# Designing a minibinder for an acyl carrier protein

The target is an acyl carrier protein from Verrucomicrobiaceae.

Target sequence: MAGFPRLRTDQPMPSASTPTPDRIRDLIDGQLIELSAGFGAEDDLFEAGLDSMAIMQLLLLIEENFGVEIPMGEVTRDNFHTTTAITRLVAEKQTA

Starting binder sequence: SLTEREVVDVAGRLTTLWAKMIREGAFPARHEALKAGRKLKAFVKAELRRFPRSRELKRFIRRIDDLIAEARRLPETEEDRAHRRRVRAAQ

All structures and outcomes below are computed predictions, with no laboratory measurement behind them.

## Design 1: L14F, L17E and A36P

Relative to the starting binder, the combination of L14F, L17E and A36P is predicted to bind far worse. In the starting binder's first helix, L14 rests against target M56, Q57 and L60, and L17 against target M56, L59, L60 and M72. Binder A36, in the second helix, only grazes the target.

The variant cannot be placed reliably on the target. A charge among hydrophobic side chains, a bulky ring and a proline within a helix are all plausible causes, but their effects cannot be separated. The starting binder remains the current lead.

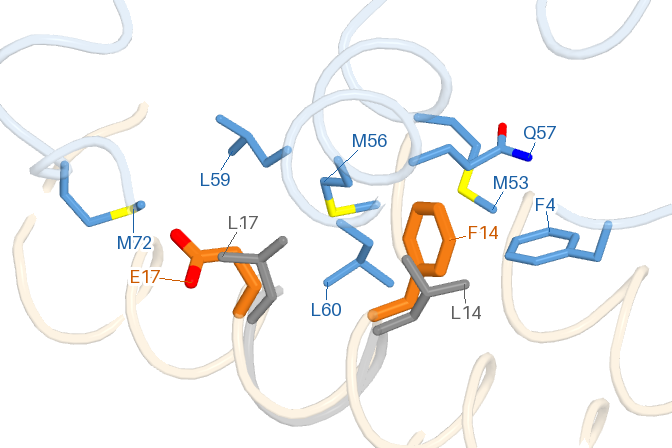
L14F and L17E laid onto the starting pose near target M56, L60 and M72, with old side chains gray, new ones orange and target residues blue. These views use one predicted model apiece and draw its polar contacts as dashes; the text goes by what most predictions agree on, which may be fewer bonds.

## Design 2: E32R

E32R appears highly detrimental to predicted binding. Binder E32, in the second helix, makes only marginal contact with target S52, yet with arginine no dependable binding mode emerges. So slight a contact does not explain the loss, and the substitution is dropped.

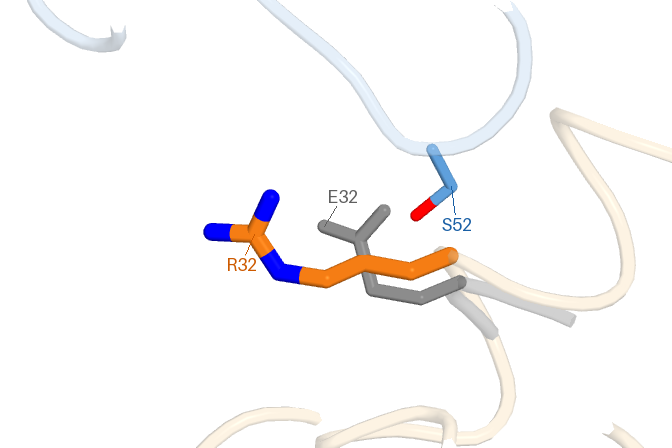
E32R beside target S52.

## Design 3: K20N

If the binder is given K20N, it is expected to bind the target worse. K20, in the binder's first helix, forms a salt bridge with target E69. The shorter, neutral asparagine makes no lasting contact, so the missing charge pair probably accounts for the decline. The current lead keeps its lysine.

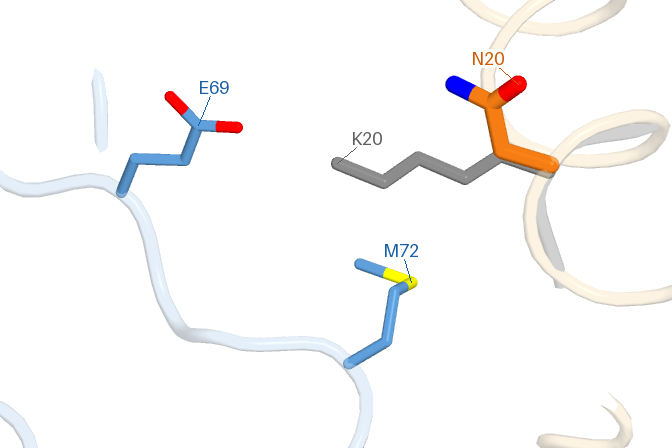
K20N with target E69 and M72.

## Design 4: K20F

K20F yields a binder predicted to grip the target far less firmly than the current lead. The ring lies against target M72, and binder R13 gains a salt bridge with target E64, but the bridge to target E69 is gone. Both replacements at this position give up that pairing, which suggests that the positive charge matters here. K20 stays.

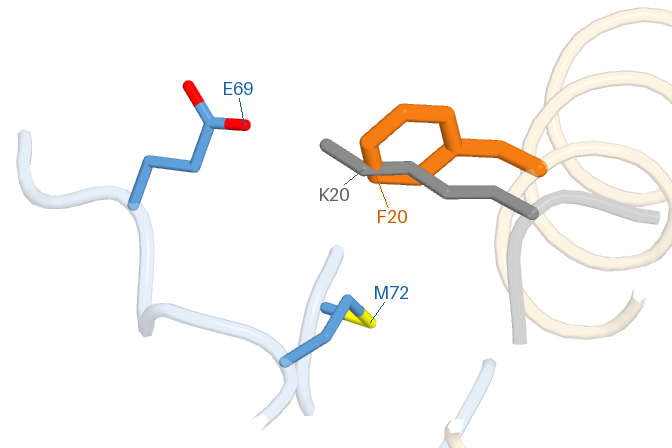
K20F with target E69 and M72.

## Design 5: R5A, L14H and L17E

Carrying R5A, L14H and L17E, the modelled complex appears far less stable than that of the current lead. Binder R5 has no persistent target contact, whereas both leucines touch target M56 and L60. The variant's position is uncertain, and it is discarded. Polar side chains probably suit this hydrophobic patch poorly, although L17E again comes with other substitutions and cannot take the blame alone.

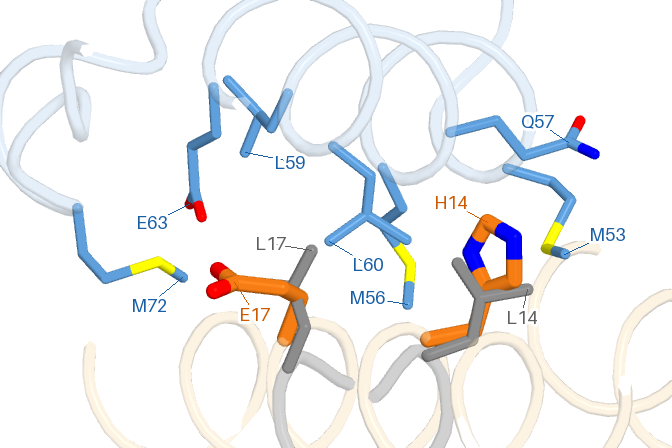
L14H and L17E with target M56, Q57, L59, L60 and M72.

## Design 6: L17F

For L17F against the current lead, the computed outcome is strongly negative for binding. Binder L17 nestles among target M56, L59, L60 and M72, while the phenylalanine variant has no well-defined placement. Hydrophobicity alone seems insufficient: the site may accommodate a branched leucine more readily than a broad, rigid ring. Leucine is retained.

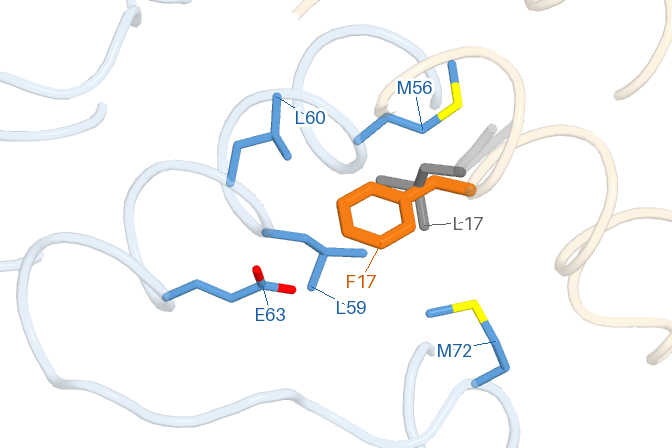
L17F with target M56, L59, L60 and M72.

## Design 7: E32Y

Relative to the current lead, E32Y is predicted to bind far worse. Binder E32 merely brushes target S52, but once again its replacement leaves the complex poorly defined. Arginine and tyrosine both add bulk and remove a negative charge. Either change could matter, and the contacts do not say which. E32 stays.

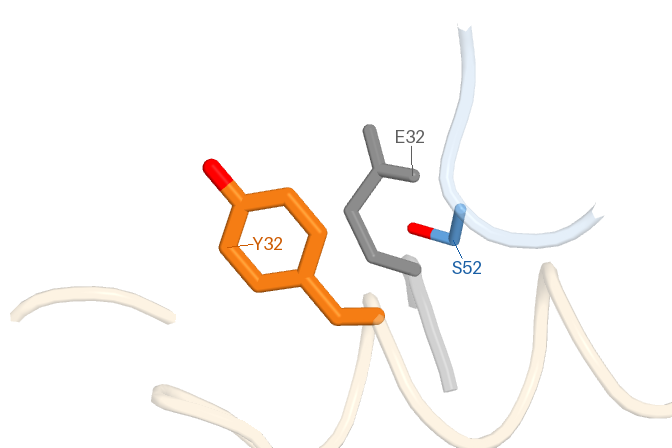
E32Y beside target S52.

## Design 8: L2Y, V10Y and M21S

Together, L2Y, V10Y and M21S appear inconsequential for predicted binding. Neither L2, in the binder's opening loop, nor V10, in its first helix, has a stable target contact beforehand. The new Y2 touches target M1 and hydrogen-bonds to the backbone of target L7. Binder Y10 lies against target F4, R6, L7 and L60 and hydrogen-bonds to target Q57.

Further along that helix, the small S21 gives up most of the methionine's packing against target M56 and M72. Gains and losses may cancel, and the current lead is unchanged.

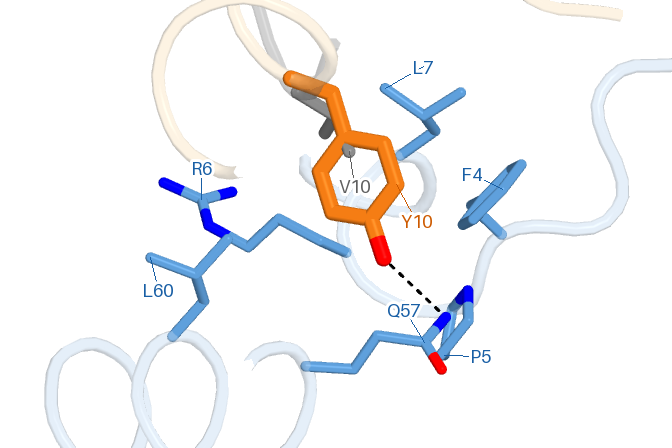
V10Y with target F4, R6, L7, Q57 and L60.

## Design 9: R5N, R13Y and L17M

If the binder is given R5N, R13Y and L17M, it is expected to bind much worse. In its first helix, R5 has no regular partner, R13 leans on target L60, and L17 occupies the patch around target M56 and L59. No trustworthy arrangement emerges for the variant, which is set aside. Losing the leucine's shape would fit design 6, but the other substitutions may contribute.

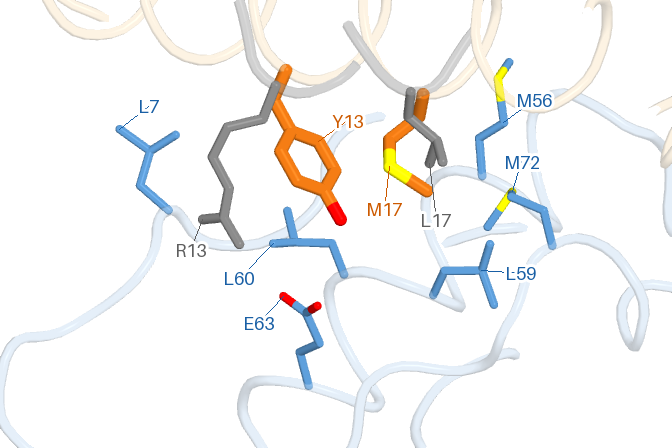
L17M and R13Y with target L7, M56, L59, L60 and M72.

## Design 10: A26P

A26P yields a binder predicted to grip the target more firmly than the current lead. Binder A26, in the loop between the first two helices, skims target M72 and V75, and proline skims only M72. Its neighbours change more: binder F27 trades target S52 for target F46 and I55, while binder P28 takes up the S52 contact. Proline restricts the backbone and may help by repositioning the loop. This design becomes the current lead.

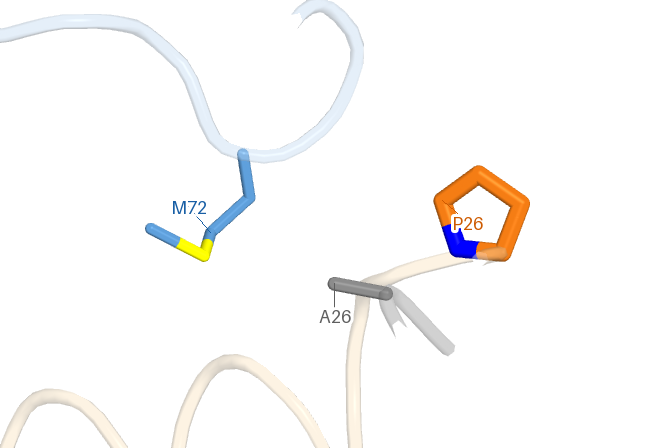
A26P beside target M72.

## Design 11: K35R

Carrying K35R, the modelled complex appears more stable than that of the current lead. K35, in the binder's second helix, scarcely reaches target D51, whereas arginine forms a salt bridge with it. The longer reach and broad guanidinium group probably suit this carboxylate. Binder L2 also gains contact with target R6. K35R joins A26P in the current lead.

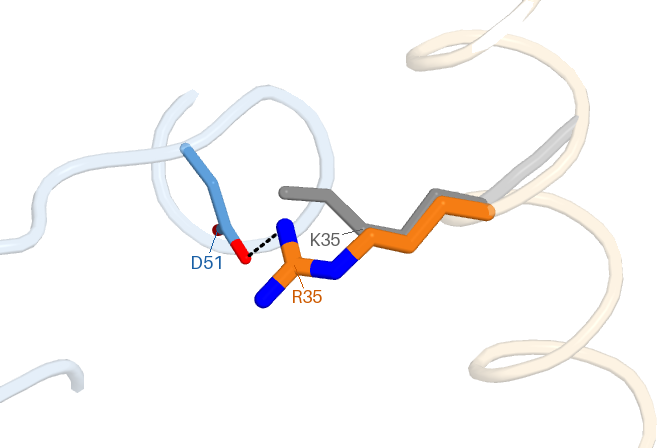
K35R with target D51.

## Design 12: L40Y

For L40Y against the current lead, the computed outcome is negative for binding. L40, in the binder's second helix, contacts target M53. Tyrosine keeps that contact and adds target F4. Binder V7 and V10 also reach F4, and binder E6 pairs with target R6.

However, binder L17 loses target M56 and L59, and binder K20 loses target M72. The gains near the target's N-terminus seem not to repay the disturbed packing on its helices. L40 stays.

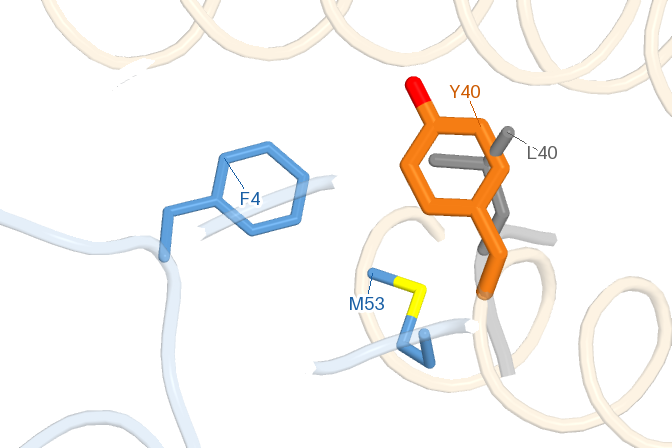
L40Y with target F4 and M53.

## Design 13: L2K, W18M and A36P

Relative to the current lead, the combination of L2K, W18M and A36P is predicted to bind far worse. Binder position 2 loses its contact with target R6. In the first helix, binder M18 hardly reaches target M56, against which the tryptophan rests. Binder V10 and L14 also lose target L7 and F4, respectively.

Binder P36 sits closer to target S52 and M53 than alanine does, but proline may strain the helix. No single cause is isolated, and all three substitutions are dropped.

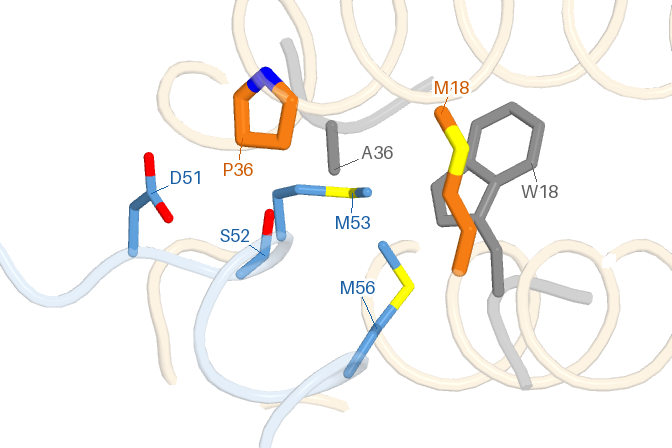
A36P and W18M with target D51, S52, M53 and M56.

## Design 14: D9E, P26A and F43A

Together, D9E, P26A and F43A appear beneficial to predicted binding. D9, in the binder's first helix, has no consistent partner, but the longer glutamate forms a salt bridge with target R8. The restored binder A26 settles against target M72, which proline only grazes. Binder position 43, in the second helix, touches target F4 as either phenylalanine or alanine.

Elsewhere, binder L2 gains target F4 and P5, and binder E6 pairs with target R6. Binder L17 loses target L60, and binder F27 loses target I55 and R77. Closer engagement of the target's N-terminal segment may outweigh these losses, though no substitution can be credited alone. This design becomes the current lead.

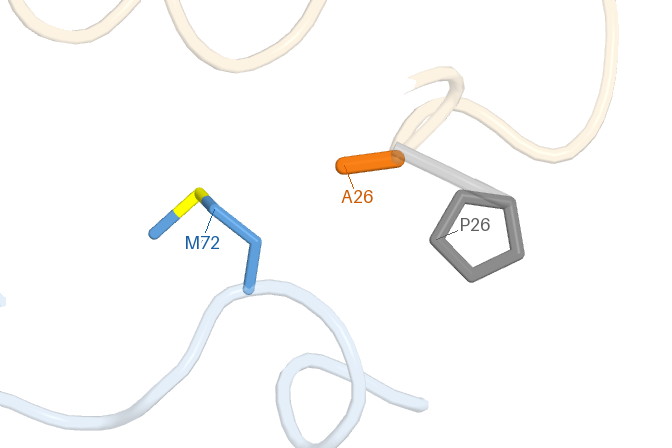
P26A beside target M72, with the old binder laid onto the new pose.

## Design 15: E47T

If the binder is given E47T, it is expected to bind about as well as the current lead. Both side chains touch target F4 from the binder's second helix, which suggests that this contact needs no charge. Binder L2 loses target P5 at little apparent cost. The substitution is not carried forward.

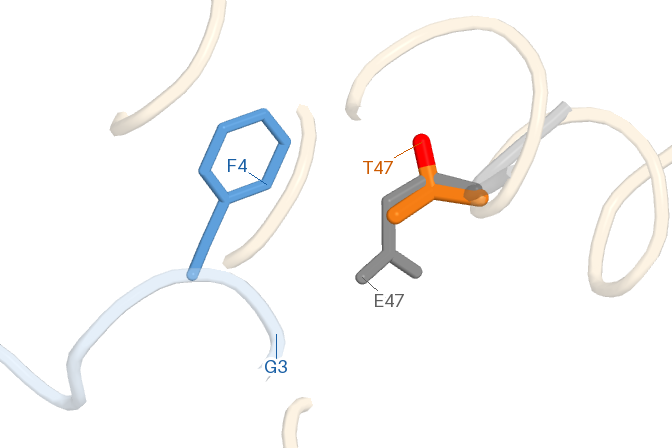
E47T with target G3 and F4.

## Design 16: K39Y

K39Y yields a binder predicted to grip the target less firmly than the current lead. K39, in the binder's second helix, pairs with target D51 and lies along target M53. Tyrosine keeps M53 and adds target A2, but cannot form the salt bridge. Binder E32 gains a hydrogen bond to target S52, while binder L40 loses target M53 and binder L2 loses target P5. The missing charge pair is a likely contributor, and K39 stays.

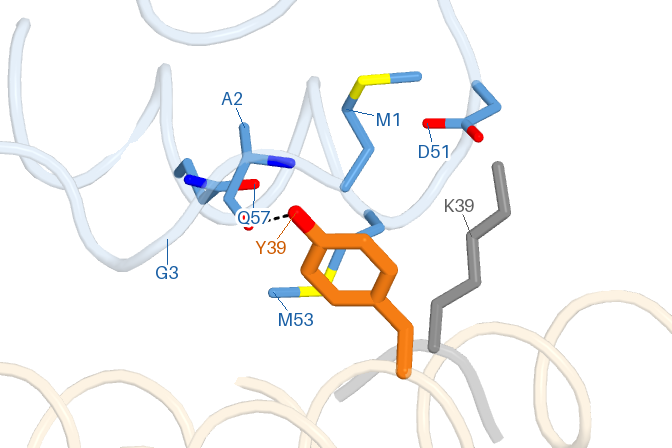
K39Y with target A2, D51 and M53.

## The final design

The best binder overall is design 14, which is predicted to bind far better than the start and has a confidently modelled interface. It carries D9E, K35R and F43A, with position 26 back at alanine.

Final binder sequence: SLTEREVVEVAGRLTTLWAKMIREGAFPARHEALRAGRKLKAAVKAELRRFPRSRELKRFIRRIDDLIAEARRLPETEEDRAHRRRVRAAQ

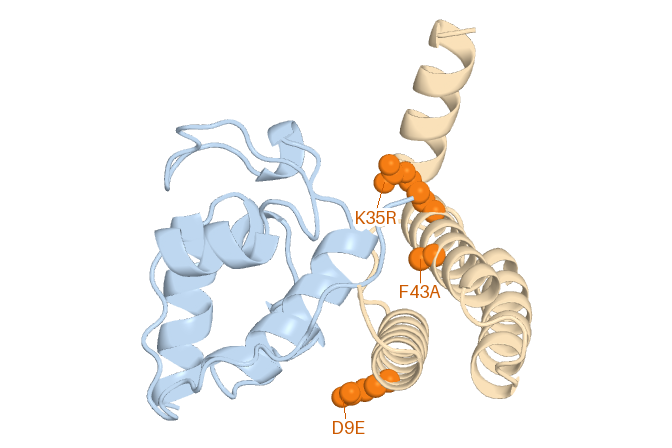
The final complex, with the target pale blue, the binder pale orange and the side chains that differ from the start as orange spheres.

## What the target wants from a binder

The predictions favor a hydrophobic face on the binder's first helix, where L14, L17, W18 and M21 together cover target M56, L59, L60 and M72. Leucine is preferred at position 17, since every design replacing it fares far worse, although only L17F tests that position alone. A second group, including binder L2, V7, V10, L40, A43 and V44, surrounds target F4 with small or medium aliphatic side chains.

Around this packing, the predictions favor long, complementary charged side chains. Binder K20 pairs with target E69, R35 and K39 with target D51, and R13 with target E63 and E64. Binder E6 and E9 meet target R6 and R8. Single substitutions support the choices at binder positions 20, 35 and 39.

The predictions argue against aromatic rings at binder positions 17, 20, 39 and 40, even where they add contacts, and against arginine or tyrosine in place of E32. Polar replacements for L14 and L17 and proline at position 36 also look unfavorable, though that evidence comes only from combined substitutions.